The target is a FlgD Ig-like domain-containing protein from Gemmatimonadota.

Target sequence: MRRTIRVLSVLLTLLSATASLSAQDRDPVRSTGRANGFSLEQNYPNPFNPETTIPFTLGEDLFVDGRPVVVSLRIFNLLQQVVAVPVALGHPSGEGTPVLQLEYGSPGQYEAFWDGLDGSGRQVASGIYFMQLTVNGVSQNRKMYVMK

Starting binder sequence: GEEQIRRDIREAQEEDPAGARLYAAAFLRQIRSELDSGEEIPEEERAIYRMMIRVHLEVMAEDEEMRRELRAVLRRL

Computed backbone of the complex, before any changes:
């Protein structure tokens, strides 16, 4: 096994414990309304090499009393290990802000960007990956393909 | 594309056969889940799945149990 896989396996145990607390309530069977007031869109290009754009929509119903909405976007491999956190495009906090517990102040269509690199700055292997968008604790997942 | 995937899978099999088997099992689990869901898998995605299965069949020549599972899923695609 490559060293990267072993390191990711240790991280998977820790991330799986956190994800397990939410996994028992995890969709797809619990989605309601306009997909809980938000939607994760298909990335483009898909398949991609080396980079892709990830669109998502935050609906008006999420913005109760003008409060901001908290958004996280993570990339997982097939072994459910987090490999990356994409960055926001056009967010007031500046270009390149990681979409990790990031506050959005208004409804609309937004984009994130992933350069195909993992947390070590290395290109991920070709294959199937999942992007998970979490909005106020509720998640949607979509599959994507890296085809180097 | 396909040649890079073949190279990656072959290298993984040579360096860590047990780890490569875990990845193949997870890959098939994902495809089975999609097939069992009743959702239509777009043709472009089916083509990717078939190609990846065929590459795994090439690389995992000595693992008859995994080969049976790979072929079974391929028949459903």
């Amino acid at each position: 096994m490559r060293r990267t896989i072993r390191v990711l396996s240790v991280l998977l145990t820790l991330l799986s414990a956190t994800a397990s607390l939410s996994a028992q309530d995890r969709d797809p069977v619990r989605s309601t309304g306009r997909a809980n007031g938000f939607s994760l869109e298909q990335n483009y290009p898909n398949p991609f090499n080396p980079e892709t754009t990830i669109p998502f929509t935050l609906g008006e119903d999420l913005f109760v009393d003008g409060r901001p909405v908290v958004v996280s976007l993570r990339i997982f491999n097939l072994l459910q290990q987090v490999v990356a956190v994409p960055v926001a495009l056009g967010h007031p906090s500046g270009e390149g802000t990681p979409v990790l517990q990031l506050e959005y102040g208004s409804p609309g269509q937004y984009e994130a960007f992933w350069d195909g690199l993992d947390g070590s700055g290395r290109q991920v292997a070709s294959g199937i990956y999942f992007m998970q968008l979490t909005v106020n604790g509720v998640s949607q997942n979509r599959k994507m393909y890296v085809m180097k | 594309g396909e040649e890079q995937i073949r190279r990656d899978i072959r290298e993984a099999q040579e360096e860590d056969p047990a780890g490569a088997r875990l990845y193949a099992a997870a890959f098939l689990r994902q495809i089975r889940s999609e097939l069992d869901s009743g959702e239509e898998i777009p043709e472009e995605e089916r083509a990717i799945y078939r190609m990846m299965i065929r590459v795994h069949l090439e690389v995992m020549a000595e693992d008859e149990e995994m080969r049976r599972e790979l072929r079974a899923v391929l028949r459903r695609l």

All structures and outcomes are computed rather than measured, with each effect drawn from a comparison of predicted interfaces.

## Trial 1: Q30I

Binder Q30, in helix 2, rests against target L78 and F130. Replacing it with isoleucine leaves predicted binding about unchanged, and the starting design remains the incumbent. The pose shifts, but I30 meets the same residues, which suggests that this hydrophobic patch does not require the glutamine amide.

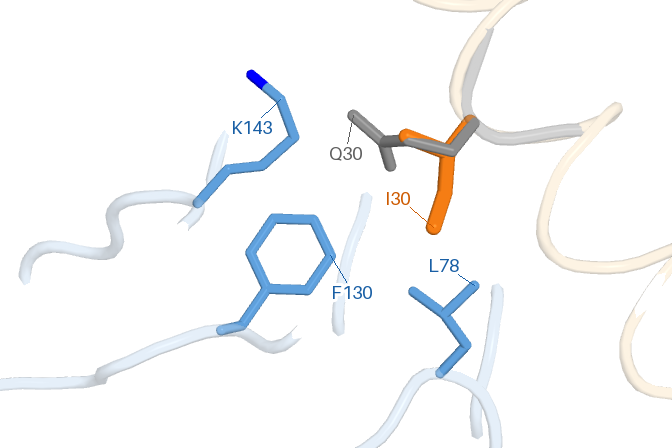
Q30I near target L78, F130 and K143, with the old binder overlaid on the new pose, the old side chain gray, the new one orange and target residues blue. Dashes in these pictures mark polar contacts in a single prediction; a bond that most other predictions lack is treated as absent in the text.

## Trial 2: F27L

F27L exchanges a helix 2 aromatic ring, which touches target L78 and I128, for a smaller aliphatic group. The variant scores far above the starting design and becomes the incumbent. L27 retains only the contact with L78. Leucine may fit more comfortably between the two proteins, although the contacts alone do not explain so large a gain.

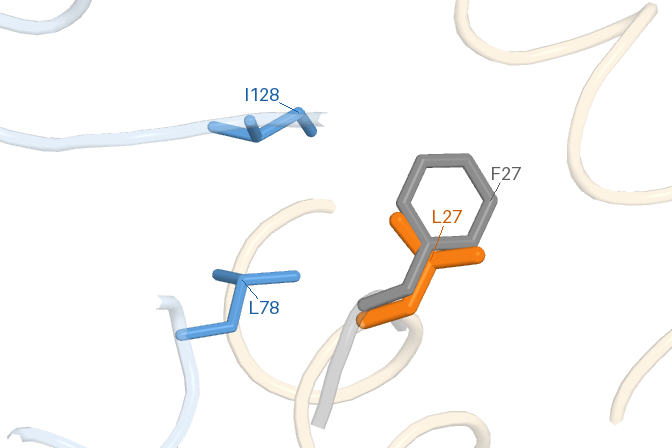
F27L beside target L78 and I128.

## Trial 3: E45D

In helix 3, binder E45 forms a salt bridge with target K143 and both hydrogen-bonds to and lies against target Y145. Shortened to aspartate, it scores about level with the incumbent, which is retained. D45 preserves these interactions in a shifted pose, though binder Y49 loses its hydrogen bond to target Y145. The carboxylate appears to matter more than its exact reach.

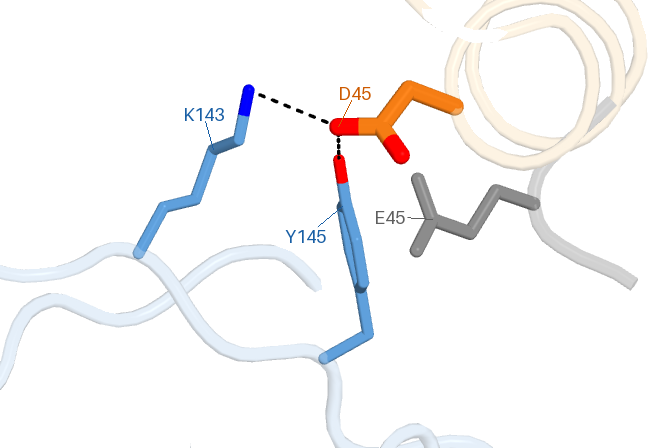
E45D with target K143 and Y145.

## Trial 4: E11W

Binder E11, in helix 1, only grazes target R2. Mutated to tryptophan, it underperforms the incumbent in silico. W11 settles against target V7 and the pose moves, so the new hydrophobic contact may not repay the cost of accommodating a bulky ring or removing a charge.

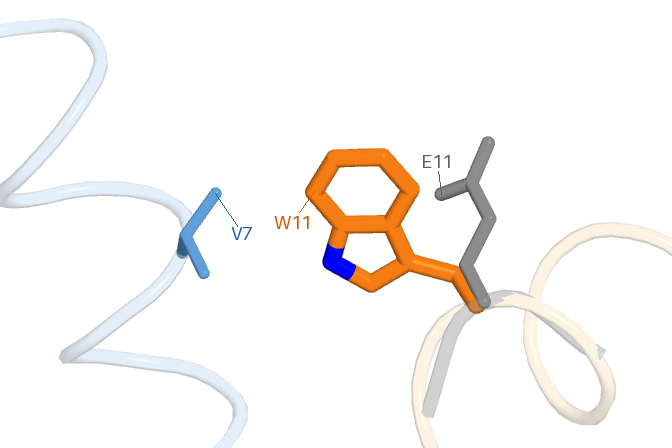
E11W near target V7, with the old binder overlaid on the new pose.

## Trial 5: E45Y

E45Y puts a phenol in place of the carboxylate that engages target K143 and Y145. The mutation is predicted to weaken binding. Y45 still touches Y145 and hydrogen-bonds to target N46, while binder I48 gains contact with target M147. These additions apparently fail to compensate for the lost salt bridge and hydrogen bond to Y145.

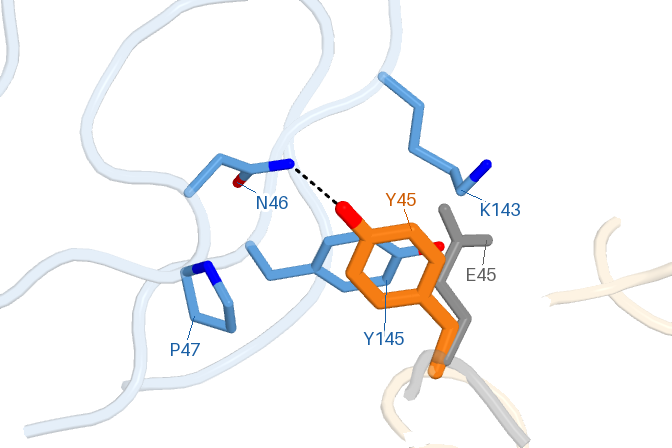
E45Y among target N46, P47, K143 and Y145.

## Trial 6: D16K

D16K reverses the charge of a binder loop residue that has no persistent contact with the target. This variant scores far below the incumbent. K16 likewise finds no stable partner, and binder I48 picks up target M147, so the contacts leave the result unexplained. Longer-range repulsion from target arginines or a disturbed loop is possible.

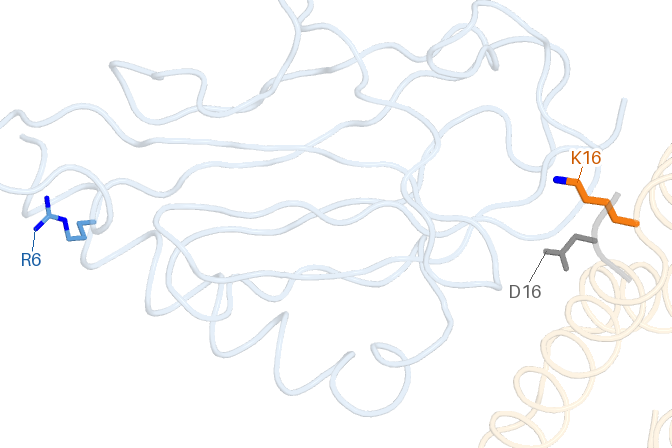
D16K shown with target R6.

## Trial 7: D8F

Binder D8, in helix 1, forms a salt bridge with target K148. Phenylalanine here is predicted to weaken binding greatly. In an altered pose, F8 lies against target A125 and binder Q4 gains a hydrogen bond to target S126. The salt bridge is gone, and its loss probably outweighs both new contacts.

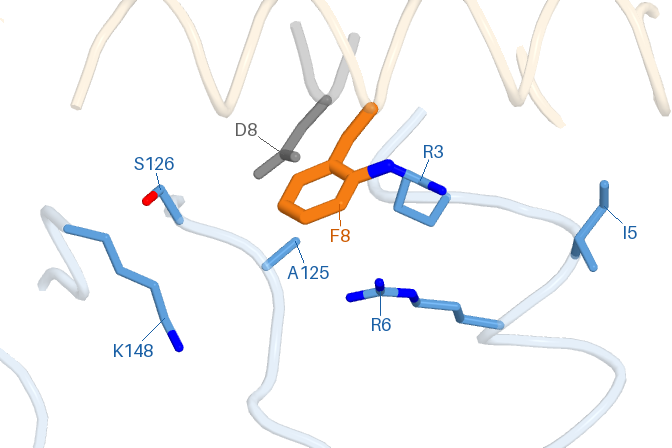
D8F with target R3, I5, R6, A125, S126 and K148.

## Trial 8: A26L

A26L enlarges a helix 2 residue whose methyl group meets target L78. The variant underperforms the incumbent in silico. The pose changes, L26 contacts target L79 instead, and binder L22 also reaches L79. A small side chain may be what lets this helix sit close to L78.

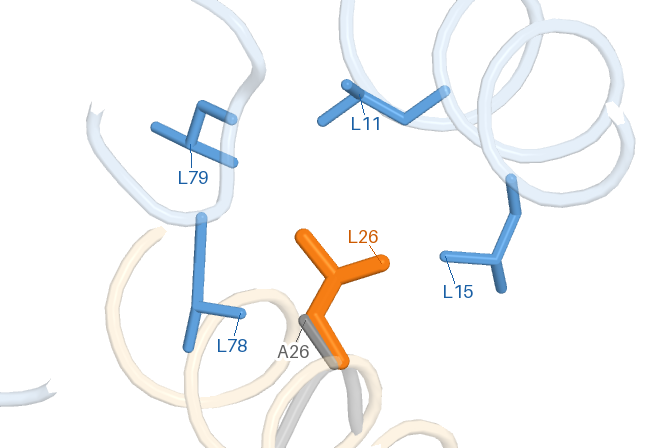
A26L with target L11, L15, L78 and L79, the old binder superposed on the new pose.

## Trial 9: M51A

Binder M51, in helix 3, leans on target M147. Trimming it to alanine makes little difference to predicted binding, and the incumbent stands. The pose shifts and A51 has no lasting target contact, implying that the pairing of methionines contributes little.

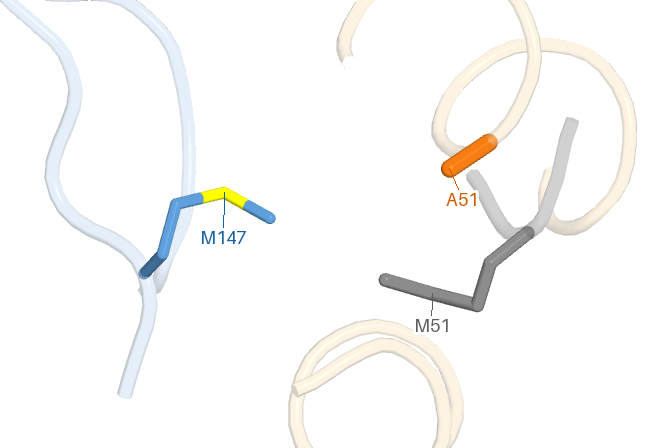
M51A beside target M147.

## Trial 10: I48F

I48F introduces an aromatic ring where helix 3 rests on target Y145. It scores below the incumbent. F48 reaches target G127 and M147 as well as Y145, but the binder moves, separating its I5 from target M147 and its M52 from target I128. The ring seems to gain local contacts at the expense of packing elsewhere.

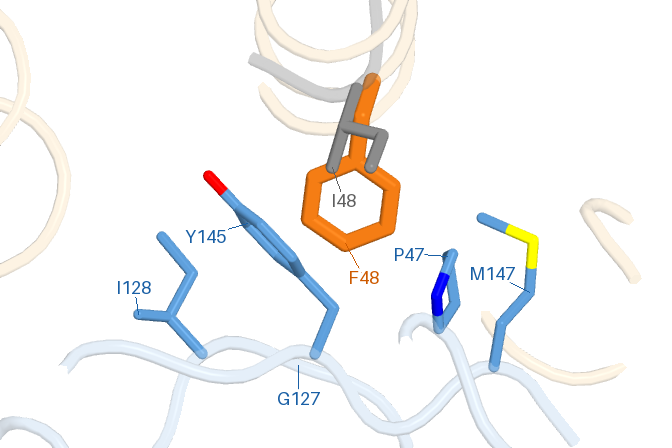
I48F among target P47, G127, I128, Y145 and M147.

## Trial 11: Y23I

In the incumbent, Y23 of helix 2 lies against target L78. With isoleucine at this position, the design underperforms by a wide margin in silico. I23 touches target L79 in a shifted pose, binder D8 gains a hydrogen bond to target S126, and binder M52 meets target G127. The shorter, branched side chain probably cannot seat the helix as tyrosine does.

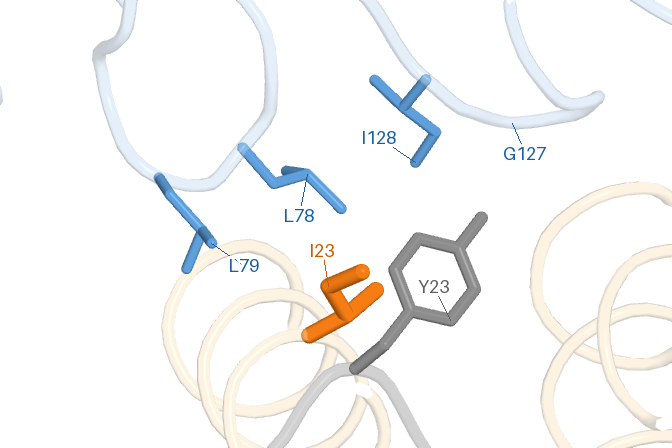
Y23I with target L78, L79, G127 and I128.

## Trial 12: Y23Q

Y23Q replaces the same tyrosine, next to target L78, with a flexible polar side chain. The variant scores far below the incumbent. No reliable pose emerges, so its contacts cannot be described, but hydrogen-bonding capacity without the ring appears insufficient.

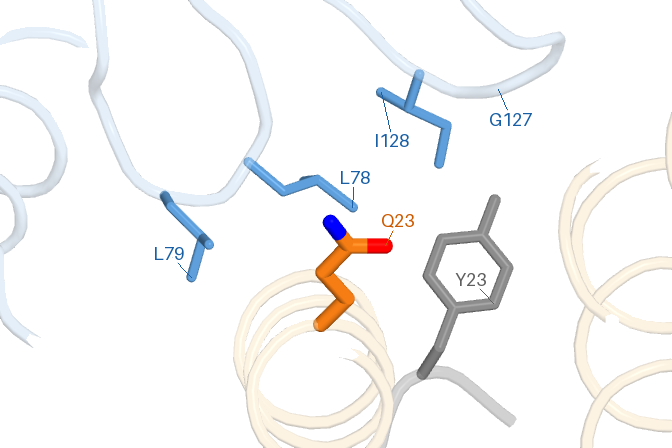
Y23Q with target L78, L79, G127 and I128.

## Trial 13: E45F

E45F substitutes a nonpolar ring for the glutamate that bonds to target K143 and Y145. Binding is predicted to weaken. F45 nestles against target P47 and Y145, and binder I48 gains target M147, but both polar interactions disappear. Together with the aspartate and tyrosine variants, this points to a preference for an acid opposite K143.

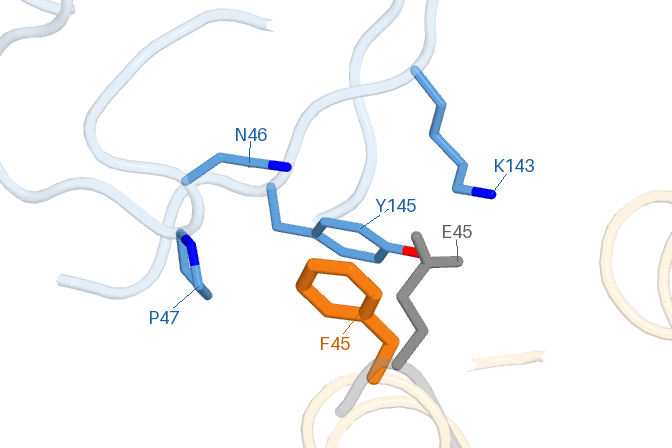
E45F among target N46, P47, K143 and Y145.

## Trial 14: I48M

I48M trades the branched side chain on target Y145 for a longer, flexible one. The variant underperforms the incumbent in silico. M48 keeps Y145 and adds target M147 as the pose shifts. As with phenylalanine, extra reach seems a poor substitute for the shape of isoleucine.

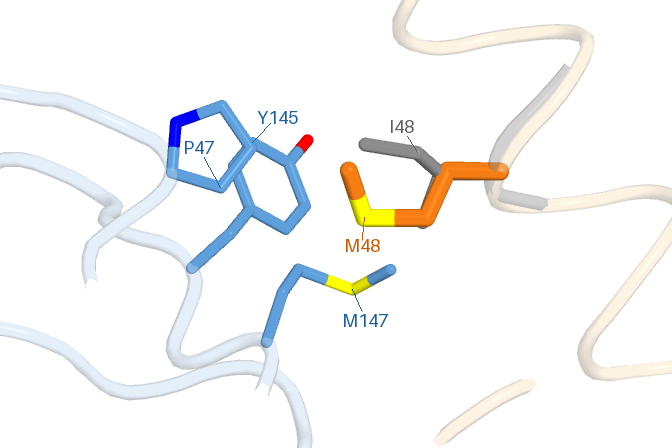
I48M near target P47, Y145 and M147, with the old binder overlaid on the new pose.

## Trial 15: A26P

A26P places proline in helix 2, where alanine touches target L78. The mutation is predicted to weaken binding severely, and the binder cannot be placed with confidence. Proline lacks the backbone amide hydrogen needed for helical hydrogen bonding, so it plausibly distorts the segment facing L78.

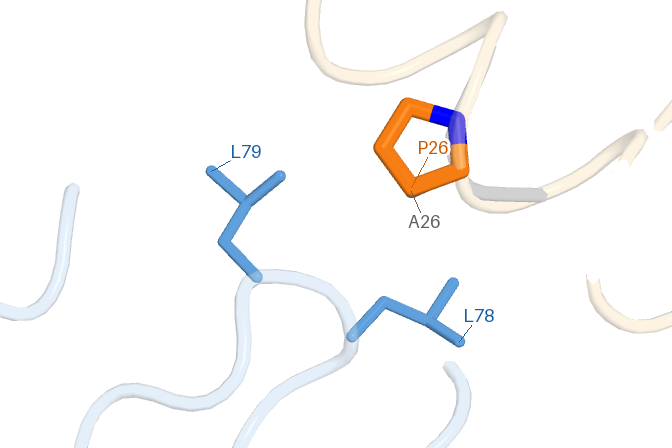
A26P near target L78 and L79, with the variant overlaid on the earlier design's pose.

## Trial 16: Y23F

Y23F removes only the hydroxyl from the binder tyrosine that contacts target L78. The design scores below the incumbent. F23 meets target L79 instead, in a changed pose. Since the loss is smaller than with isoleucine or glutamine, both ring and hydroxyl probably contribute, although no hydrogen bond to the target accounts for the hydroxyl's role.

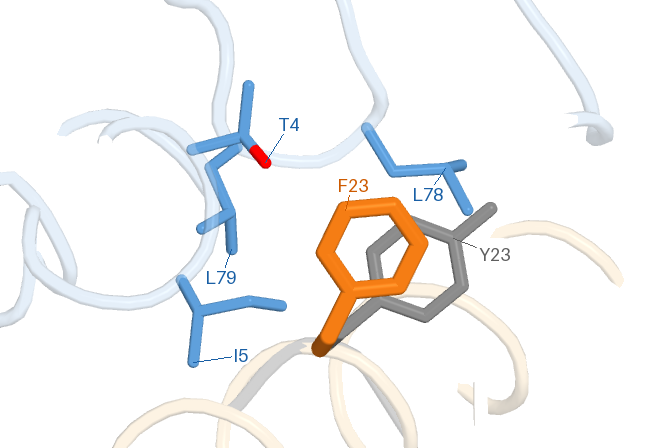
Y23F with target T4, I5, L78 and L79, the old binder superposed on the new pose.

## Trial 17: I48V

I48V takes one carbon from the isoleucine resting on target Y145. This variant underperforms the incumbent heavily in silico. V48 touches target Y145 and M147, while binder Y49 gains packing against target K143 and loses its hydrogen bond to Y145. That bond also vanishes in E45D without evident cost, so a precise steric requirement at position 48 is the likelier explanation.

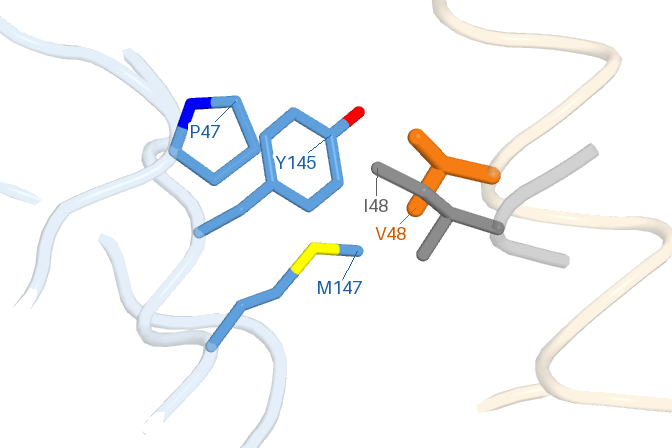
I48V beside target P47, Y145 and M147.

## Trial 18: D8E

D8E lengthens the helix 1 acid paired with target K148 by one methylene. It is predicted to strengthen binding, and the variant, which also carries F27L, becomes the incumbent. E8 keeps the salt bridge, touches target A125, and hydrogen-bonds to both the backbone and side chain of target S126. The added length apparently lets it engage this loop while retaining the charge that phenylalanine lacks.

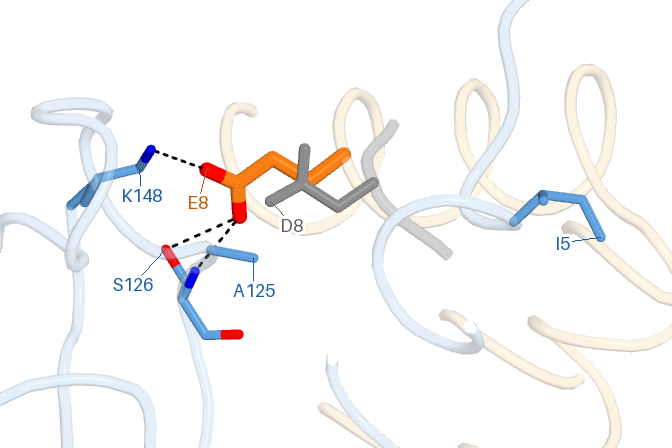
D8E with target I5, A125, S126 and K148.

## Trial 19: I5Y

Binder I5, in helix 1, sits against target S126 and M147. Its tyrosine variant outperforms the incumbent in silico and replaces it. Y5 keeps only S126, but binder E15, D16 and M52 gain contacts with target V7, L11 and G127, respectively. The benefit may therefore be indirect, arising from a closer fit elsewhere.

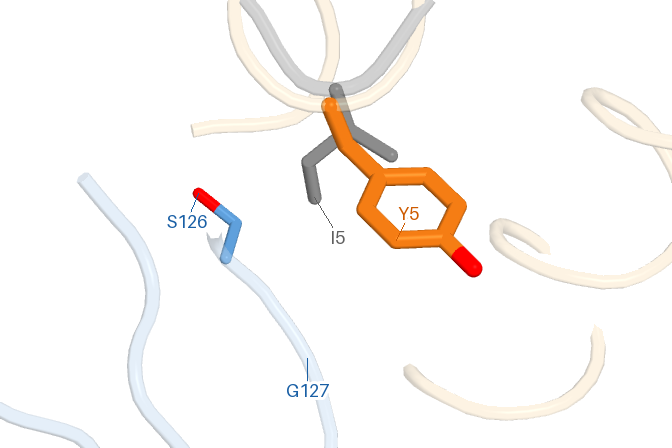
I5Y near target S126 and G127, with the old binder overlaid on the new pose.

## The resulting interface

The best design overall combines F27L, D8E and I5Y. It scores far above the starting design, and its interface is predicted with confidence.

Final binder sequence: GEEQYRREIREAQEEDPAGARLYAAALLRQIRSELDSGEEIPEEERAIYRMMIRVHLEVMAEDEEMRRELRAVLRRL

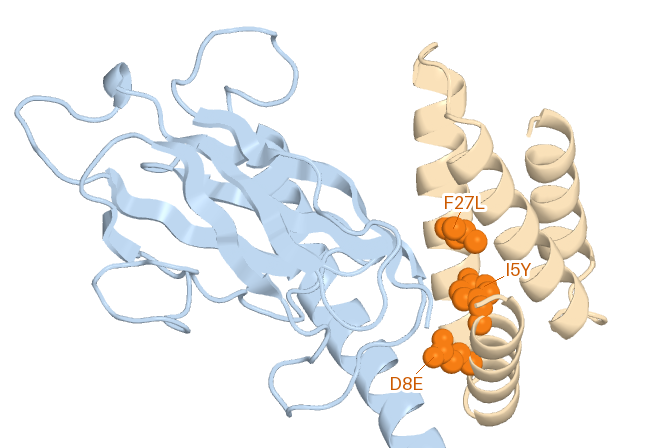
The final complex, with the target pale blue, the binder pale orange and the side chains of F27L, D8E and I5Y as orange spheres.

The predictions favor a binder that combines closely fitted hydrophobic packing with acids facing the target's lysines. In helix 2, Y23, A26, L27 and Q30 gather around target L78. Tyrosine is preferred at 23, alanine at 26 and leucine over phenylalanine at 27, whereas 30 accepts glutamine or isoleucine. In helix 3, isoleucine is the best residue tested at 48, against target Y145, and either acid serves at 45, opposite target K143. Binder E34, Y49 and M52 also make contacts but are untested, while the M51 side chain appears dispensable. In helix 1, glutamate at 8 is favored for engaging target S126 and K148 together, and tyrosine is preferred to isoleucine at 5.

The predictions disfavor aromatic replacements for the binder's acids at 8, 11 and 45, lysine at 16, leucine or proline at 26, and every tested departure from Y23 or I48. Additional contacts alone are a poor guide to predicted affinity for this target, which appears to depend more on preserving charge pairs and matching side-chain shape.